# Side-chain swaps in a minibinder against methylmalonyl-CoA mutase

The starting design was a 91-residue minibinder modelled against methylmalonyl-CoA mutase from an unclassified Amycolatopsis. The target sequence may represent one domain of the enzyme.

Target sequence: MSRAMPRVLVVELGGPDPRAVALGRVLRDEGMEVVHAGPLDTTEQVLRIAEQEDPDAVGVLGGELRATLKDVRVFYLDEPADPASGVFETPEEAAEWLRGGRSHTSGTPSDRVR

Starting design: HVRAEPKNLREELKKHPEPGSEIEAEVSAEELKEAIRVIIELLEGIEPDELKGYIAYFKGGVLTVFPAEVNRPVRPRFIAELKRLLEELNQ

The binder lay along the target strand running from E33 to H36. Binder I55, F66, V70, V74 and F78 covered a nonpolar patch formed by target V35, A37, L40 and I49. Charged groups bordered this patch: binder L51 and N71 rested against target R28, while binder R77 formed salt bridges with target E33 and E53.

All structures and outcomes here are computed and would need testing by experiment. Each variant was built from, and compared with, the best design so far, called the reference.

## E69Y

E69Y, in the binder's fourth strand, was predicted to be tolerated, leaving the reference unchanged. Tyrosine kept the main-chain hydrogen bond with target H36 and added packing against that residue, but a backbone hydrogen bond to target R28 disappeared. Gain and loss may have cancelled.

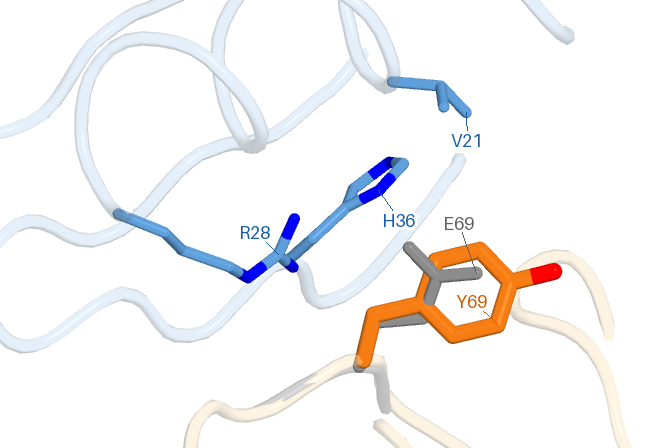
E69Y beside target V21, R28 and H36, with the old side chain gray, the new one orange and target residues blue. Dashes in these pictures mark polar contacts in a single prediction; only those that persist from model to model count as bonds in the text.

## P67A and E69S

The pair P67A and E69S came out behind in the prediction and was dropped. In the reference, these fourth-strand residues lay beside target H36, the proline grazing it and the glutamate bonding through its backbone. The variant could not be placed reliably on the target, so neither the cause nor the responsible swap could be identified.

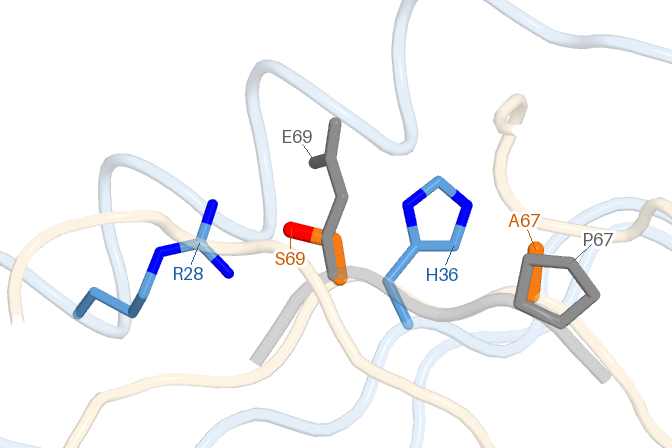
P67A and E69S with target R28 and H36.

## V70L

V70L ranked lower and was not kept. Valine had reached from the fourth strand to target V35, whereas the leucine variant had no dependable binding geometry. Leucine is longer and favors strands less, so it may have fitted this site poorly.

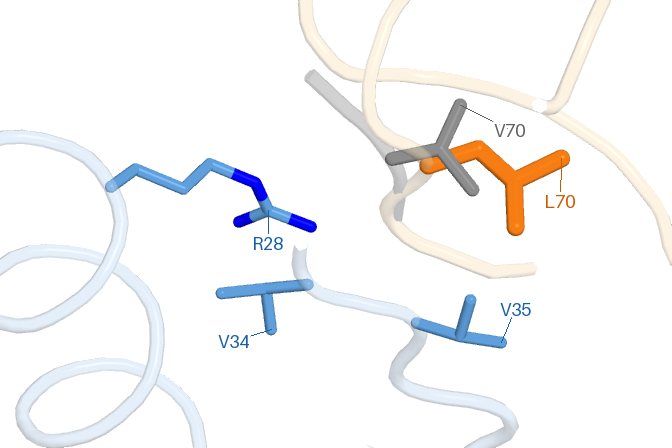
V70L with target R28, V34 and V35.

## E69N

E69N left the ranking about level, and the reference stood. Asparagine preserved the backbone hydrogen bonds to target R28 and H36, although binder P19 stopped packing against target H36. The negative charge at binder position 69 appeared dispensable.

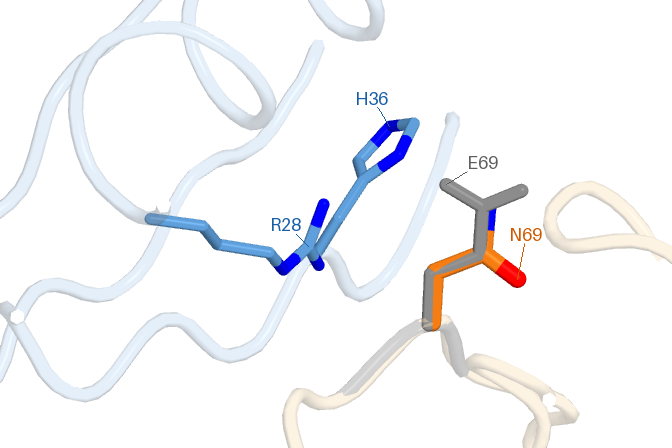
E69N with target R28 and H36.

## F78H

With F78H, in the third helix, the modelled interface improved greatly, and this variant became the reference. Phenylalanine had lain against target V35 and E53. Histidine gave up the valine contact but stayed against the glutamate and formed a hydrogen bond with it. A carboxylate is costly to cover with a nonpolar ring, so supplying a polar partner probably accounted for the gain.

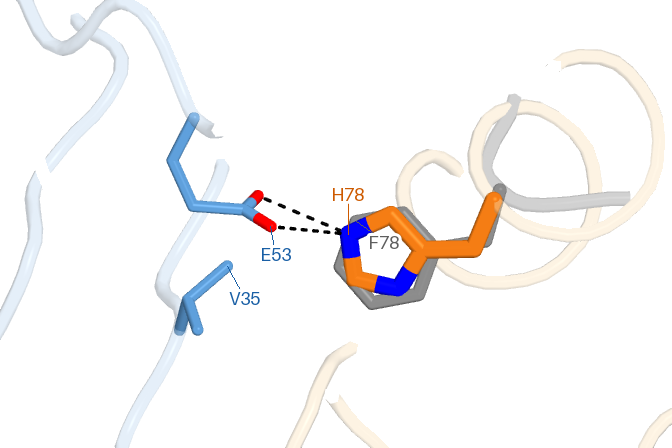
F78H with target V35 and E53.

## Y57I and P67A

Together, Y57I and P67A were predicted to be advantageous, and both were carried forward. In the third strand, isoleucine retained tyrosine's contacts with target R48 and I49 and added Q52 on the same helix. Alanine, like the proline before it, only brushed target A37.

Elsewhere, binder G20 and N71 gained main-chain hydrogen bonds with target A37 and V34, respectively, and binder E22 no longer sat near the like charge of target D41. Binder I55 traded target A37 for E53, and binder P19 lost its packing on target H36. The binder may have settled into better backbone pairing, though neither swap could be credited alone.

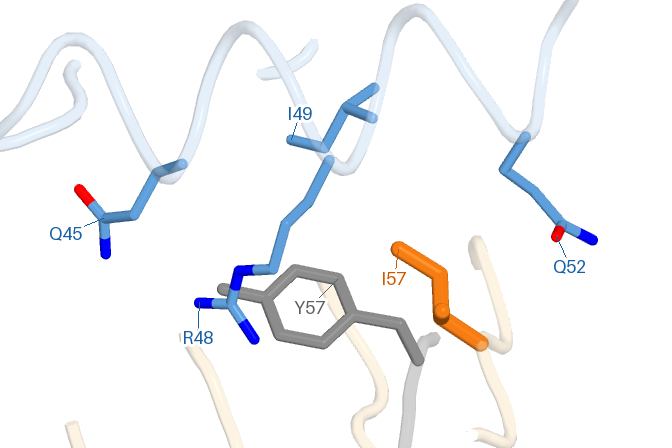
Y57I with target Q45, R48, I49 and Q52.

## L51F and V74E

Combining L51F with V74E was predicted to impair binding severely, and the pair was discarded. Phenylalanine in the binder loop met target R28 as leucine had. Glutamate in the third helix gained a salt bridge with target R7 but also approached the acidic E33 and E53. Repulsion there was a plausible cause, although the bulkier loop residue could have contributed.

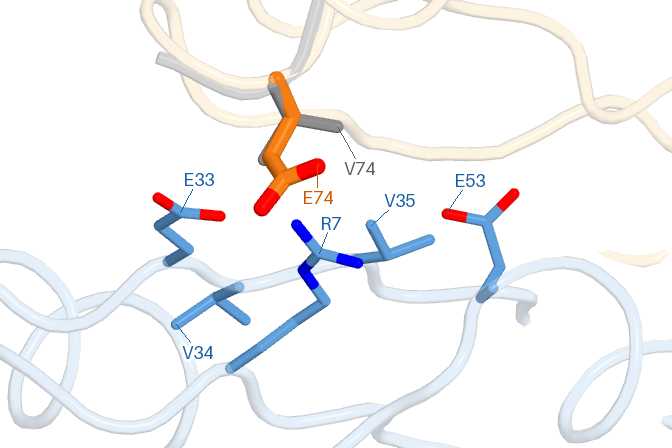
V74E with target R7, E33, V34, V35 and E53.

## N71V and V74M

The variant carrying N71V and V74M ranked far lower and was set aside. Valine in the loop kept main-chain pairing with target V34 and added packing, but lost asparagine's hydrogen bonds to the backbone of target M32 and V34. Methionine extended to target R7, while binder R77 and P73 lost their packing on target R7 and E33, respectively. Crowding by either new side chain was a possible explanation.

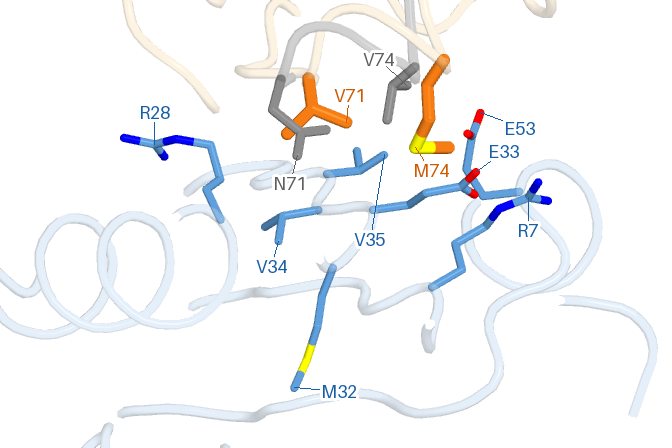
N71V and V74M with target R7, R28, M32, E33, V34, V35 and E53.

## V74A

V74A made little difference to the prediction and was not adopted. Alanine still touched target E33 but no longer reached V35, and binder P73 picked up a contact with target M5. Valine's extra bulk seemed to contribute little.

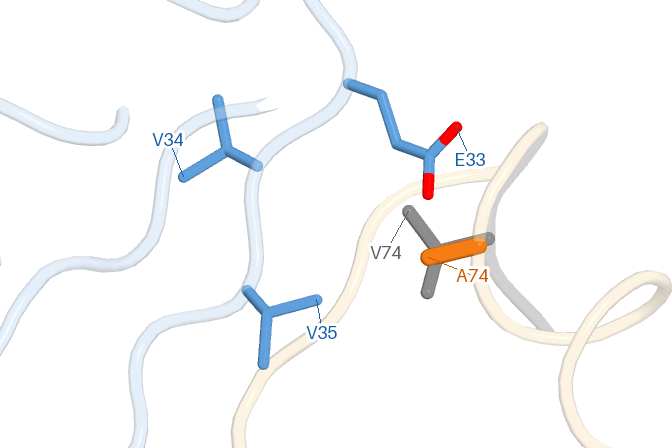
V74A with target E33, V34 and V35.

## E69I

E69I was predicted to be highly damaging, so glutamate stayed. The reference had backbone hydrogen bonds from this position to target R28 and H36, but the variant yielded no trustworthy arrangement to compare. Unlike glutamate, tyrosine and asparagine, isoleucine branches right beside the backbone, which might have hindered the close approach of the strands.

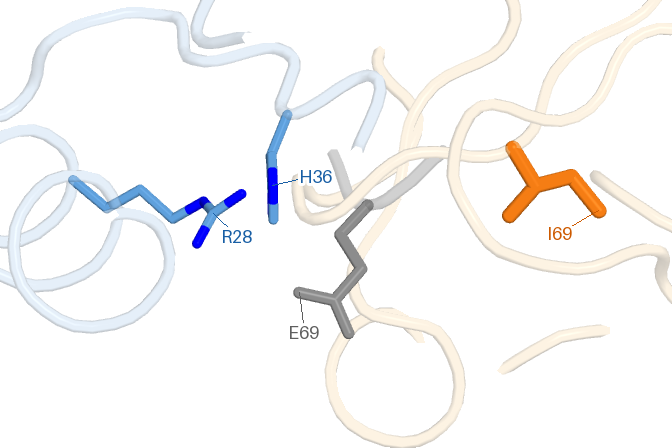
E69I, laid onto the earlier design's pose, with target R28 and H36.

## P76L

P76L came out ahead in the prediction and joined the reference. Neither residue made lasting contact with the target from this third-helix position. Binder T64 gained packing against target R48, while binder N71 lost its main-chain pairing with target V34. These shifts did not clearly explain the gain. Proline lacks the amide hydrogen used in helical bonding, so leucine may have steadied the helix.

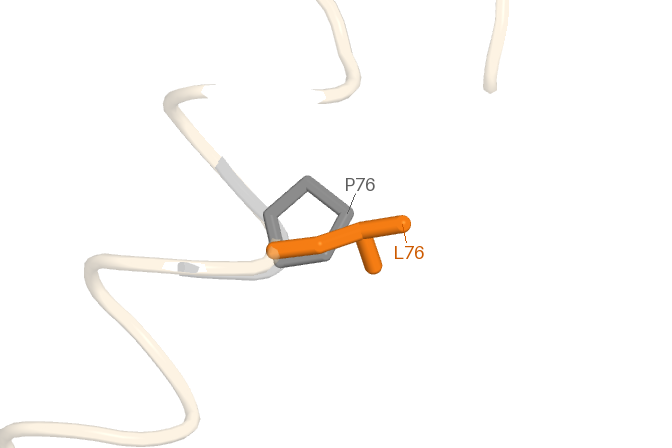
P76L, with no target residue close enough to be drawn.

## F66Y

F66Y ranked alongside the reference and was not retained. Tyrosine kept the fourth strand's packing against target L40 and I49, lost that against Q45, and formed a hydrogen bond to R48. Binder E22 and T64 meanwhile lost their interactions with that arginine, suggesting that the hydroxyl merely replaced existing partners.

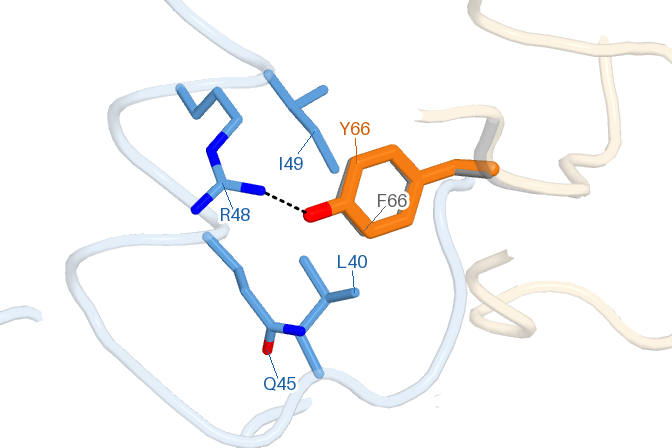
F66Y with target L40, Q45, R48 and I49.

## V74A in the P76L background

Repeated on the updated reference, V74A was again predicted to be tolerated without displacing it. Contact with target V35 vanished as before. Binder N71 regained main-chain pairing with target V34 and binder R77 leaned on target E33, while binder E69 lost its hydrogen bond to target R28. The surroundings appeared able to adjust to a smaller side chain.

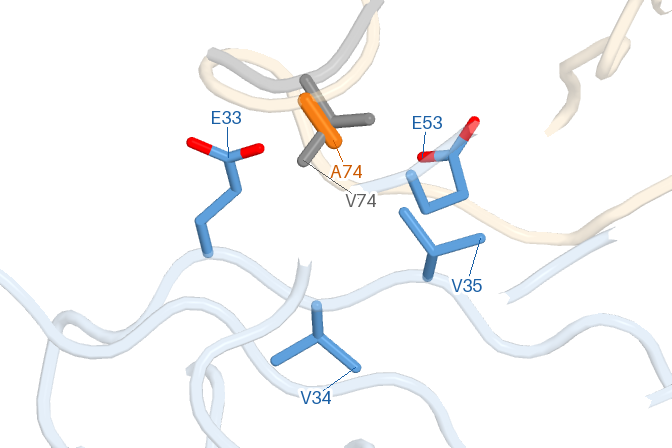
V74A with target E33, V34, V35 and E53.

## P73R

The modelled interface held steady with P73R, and proline was kept in the third helix. Arginine added a salt bridge to the existing contact with target E33, and binder N71 gained contacts with target R28 and E33, but binder V74 came away from target V35. Since binder R77 already paired with target E33, a second positive partner may have offered little.

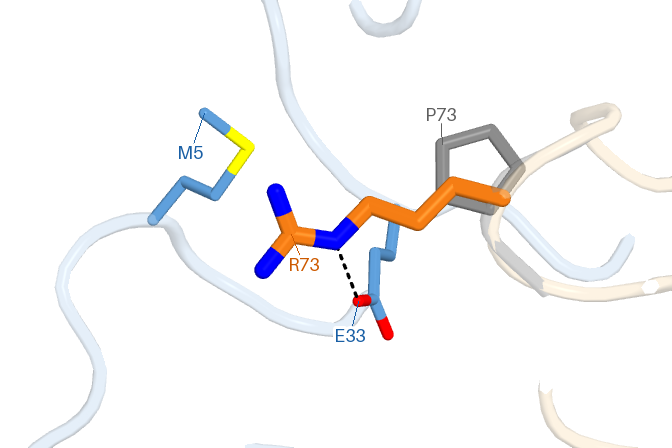
P73R with target M5 and E33.

## N71G

N71G was neutral in the prediction, and the reference remained. Glycine only skimmed target R28 and V34, giving up asparagine's hydrogen bonds to the target backbone. Binder T64 also lost packing on target R48, but binder E69 gained packing and a hydrogen bond with target H36, perhaps in compensation. Losing asparagine's bonds was therefore unlikely to explain, by itself, the result of N71V with V74M.

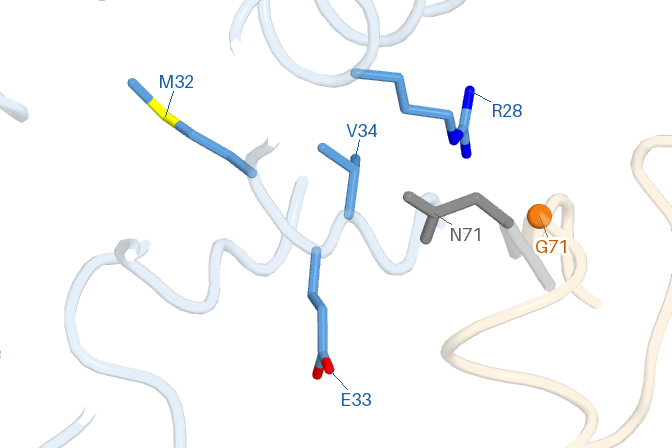
N71G with target R28, M32, E33 and V34.

## P19D and N71E

With the loop swaps P19D and N71E, the modelled interface deteriorated sharply, and neither was kept. Proline had lightly touched target H36 through P39, whereas aspartate brushed only P39. Glutamate formed a salt bridge with target R28 in place of asparagine's bonds to the target backbone. Binder G20 also lost its pairing with target A37, and binder I55 its contact with target V35. The new ion pair apparently could not offset this wider disturbance, which either swap might have caused.

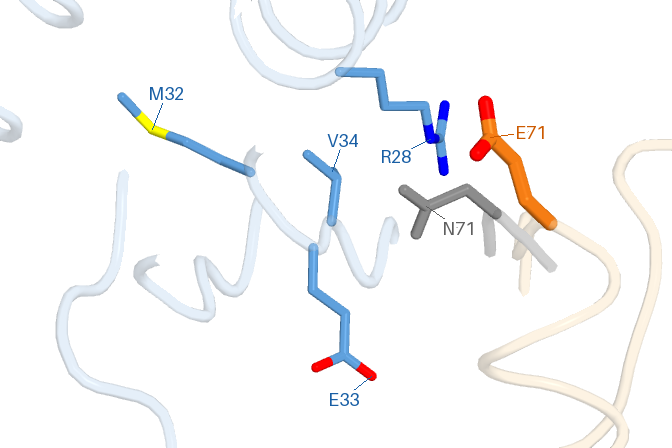
N71E with target R28, M32, E33 and V34.

## E69M

E69M ranked about the same as the reference and was not carried forward. Like tyrosine, methionine lay against target H36 and maintained main-chain pairing with it while losing the bond to target R28. This again suggested that backbone placement mattered more here than charge.

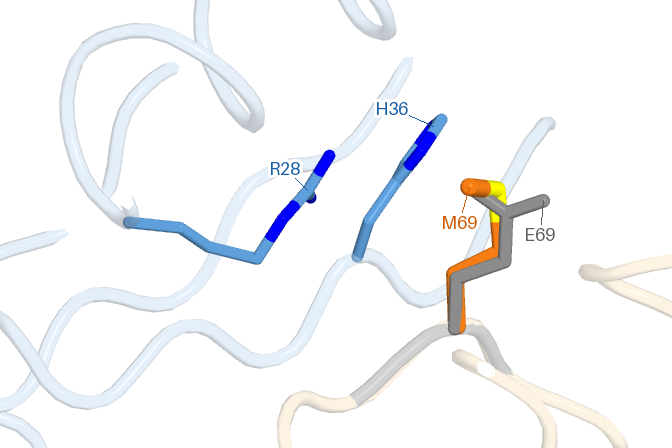
E69M with target R28 and H36.

## R77K

R77K was predicted to leave binding essentially unchanged, and arginine stayed in the third helix. Lysine kept the salt bridge with target E33, lost the one with E53, and lay near the positive R3 as well as R7. Binder E69 also lost its bond to target R28. Pairing with target E33 seemed sufficient at this position.

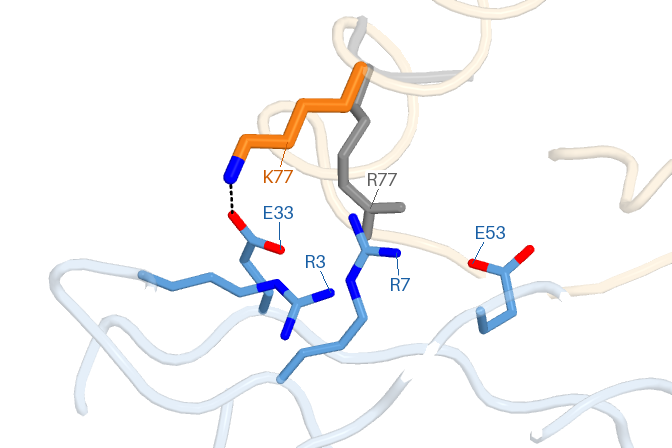
R77K with target R3, R7, E33 and E53.

## The final design and what the target wants

The best design combined F78H, Y57I, P67A and P76L. It ranked far higher than the start, and its interface was predicted with confidence.

Final sequence: HVRAEPKNLREELKKHPEPGSEIEAEVSAEELKEAIRVIIELLEGIEPDELKGYIAIFKGGVLTVFAAEVNRPVRLRHIAELKRLLEELNQ

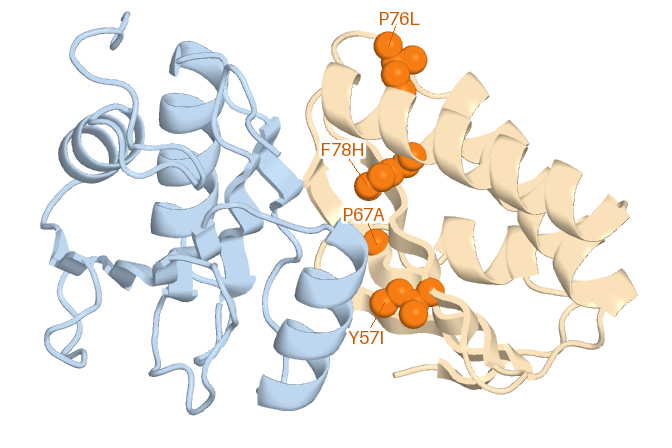
The whole final complex, with the target pale blue, the binder pale orange and side chains that differ from the start as orange spheres.

The predictions favored a binder whose backbone paired with target A37 and H36 through G20 and E69. Nonpolar side chains carried the packing: binder I55, V70 and V74 over target V35, binder F66 over target L40 and I49, and binder I57 along target R48 and Q52. Facing target E53, binder position 78 did much better with hydrogen-bonding histidine than with phenylalanine. Either arginine or lysine suited binder position 77 beside target E33, and leucine was preferred to proline at 76.

The predictions argued against isoleucine at binder position 69 and leucine at 70. Less certainly, because they came in paired swaps, they disfavored serine at 69, valine or glutamate at 71, and glutamate or methionine at 74. Smaller residues were tolerated at 71 and 74. No variant whose new side chain added a salt bridge ranked higher, so the predictions favored preserving the strand fit and giving covered polar groups a partner over adding charge.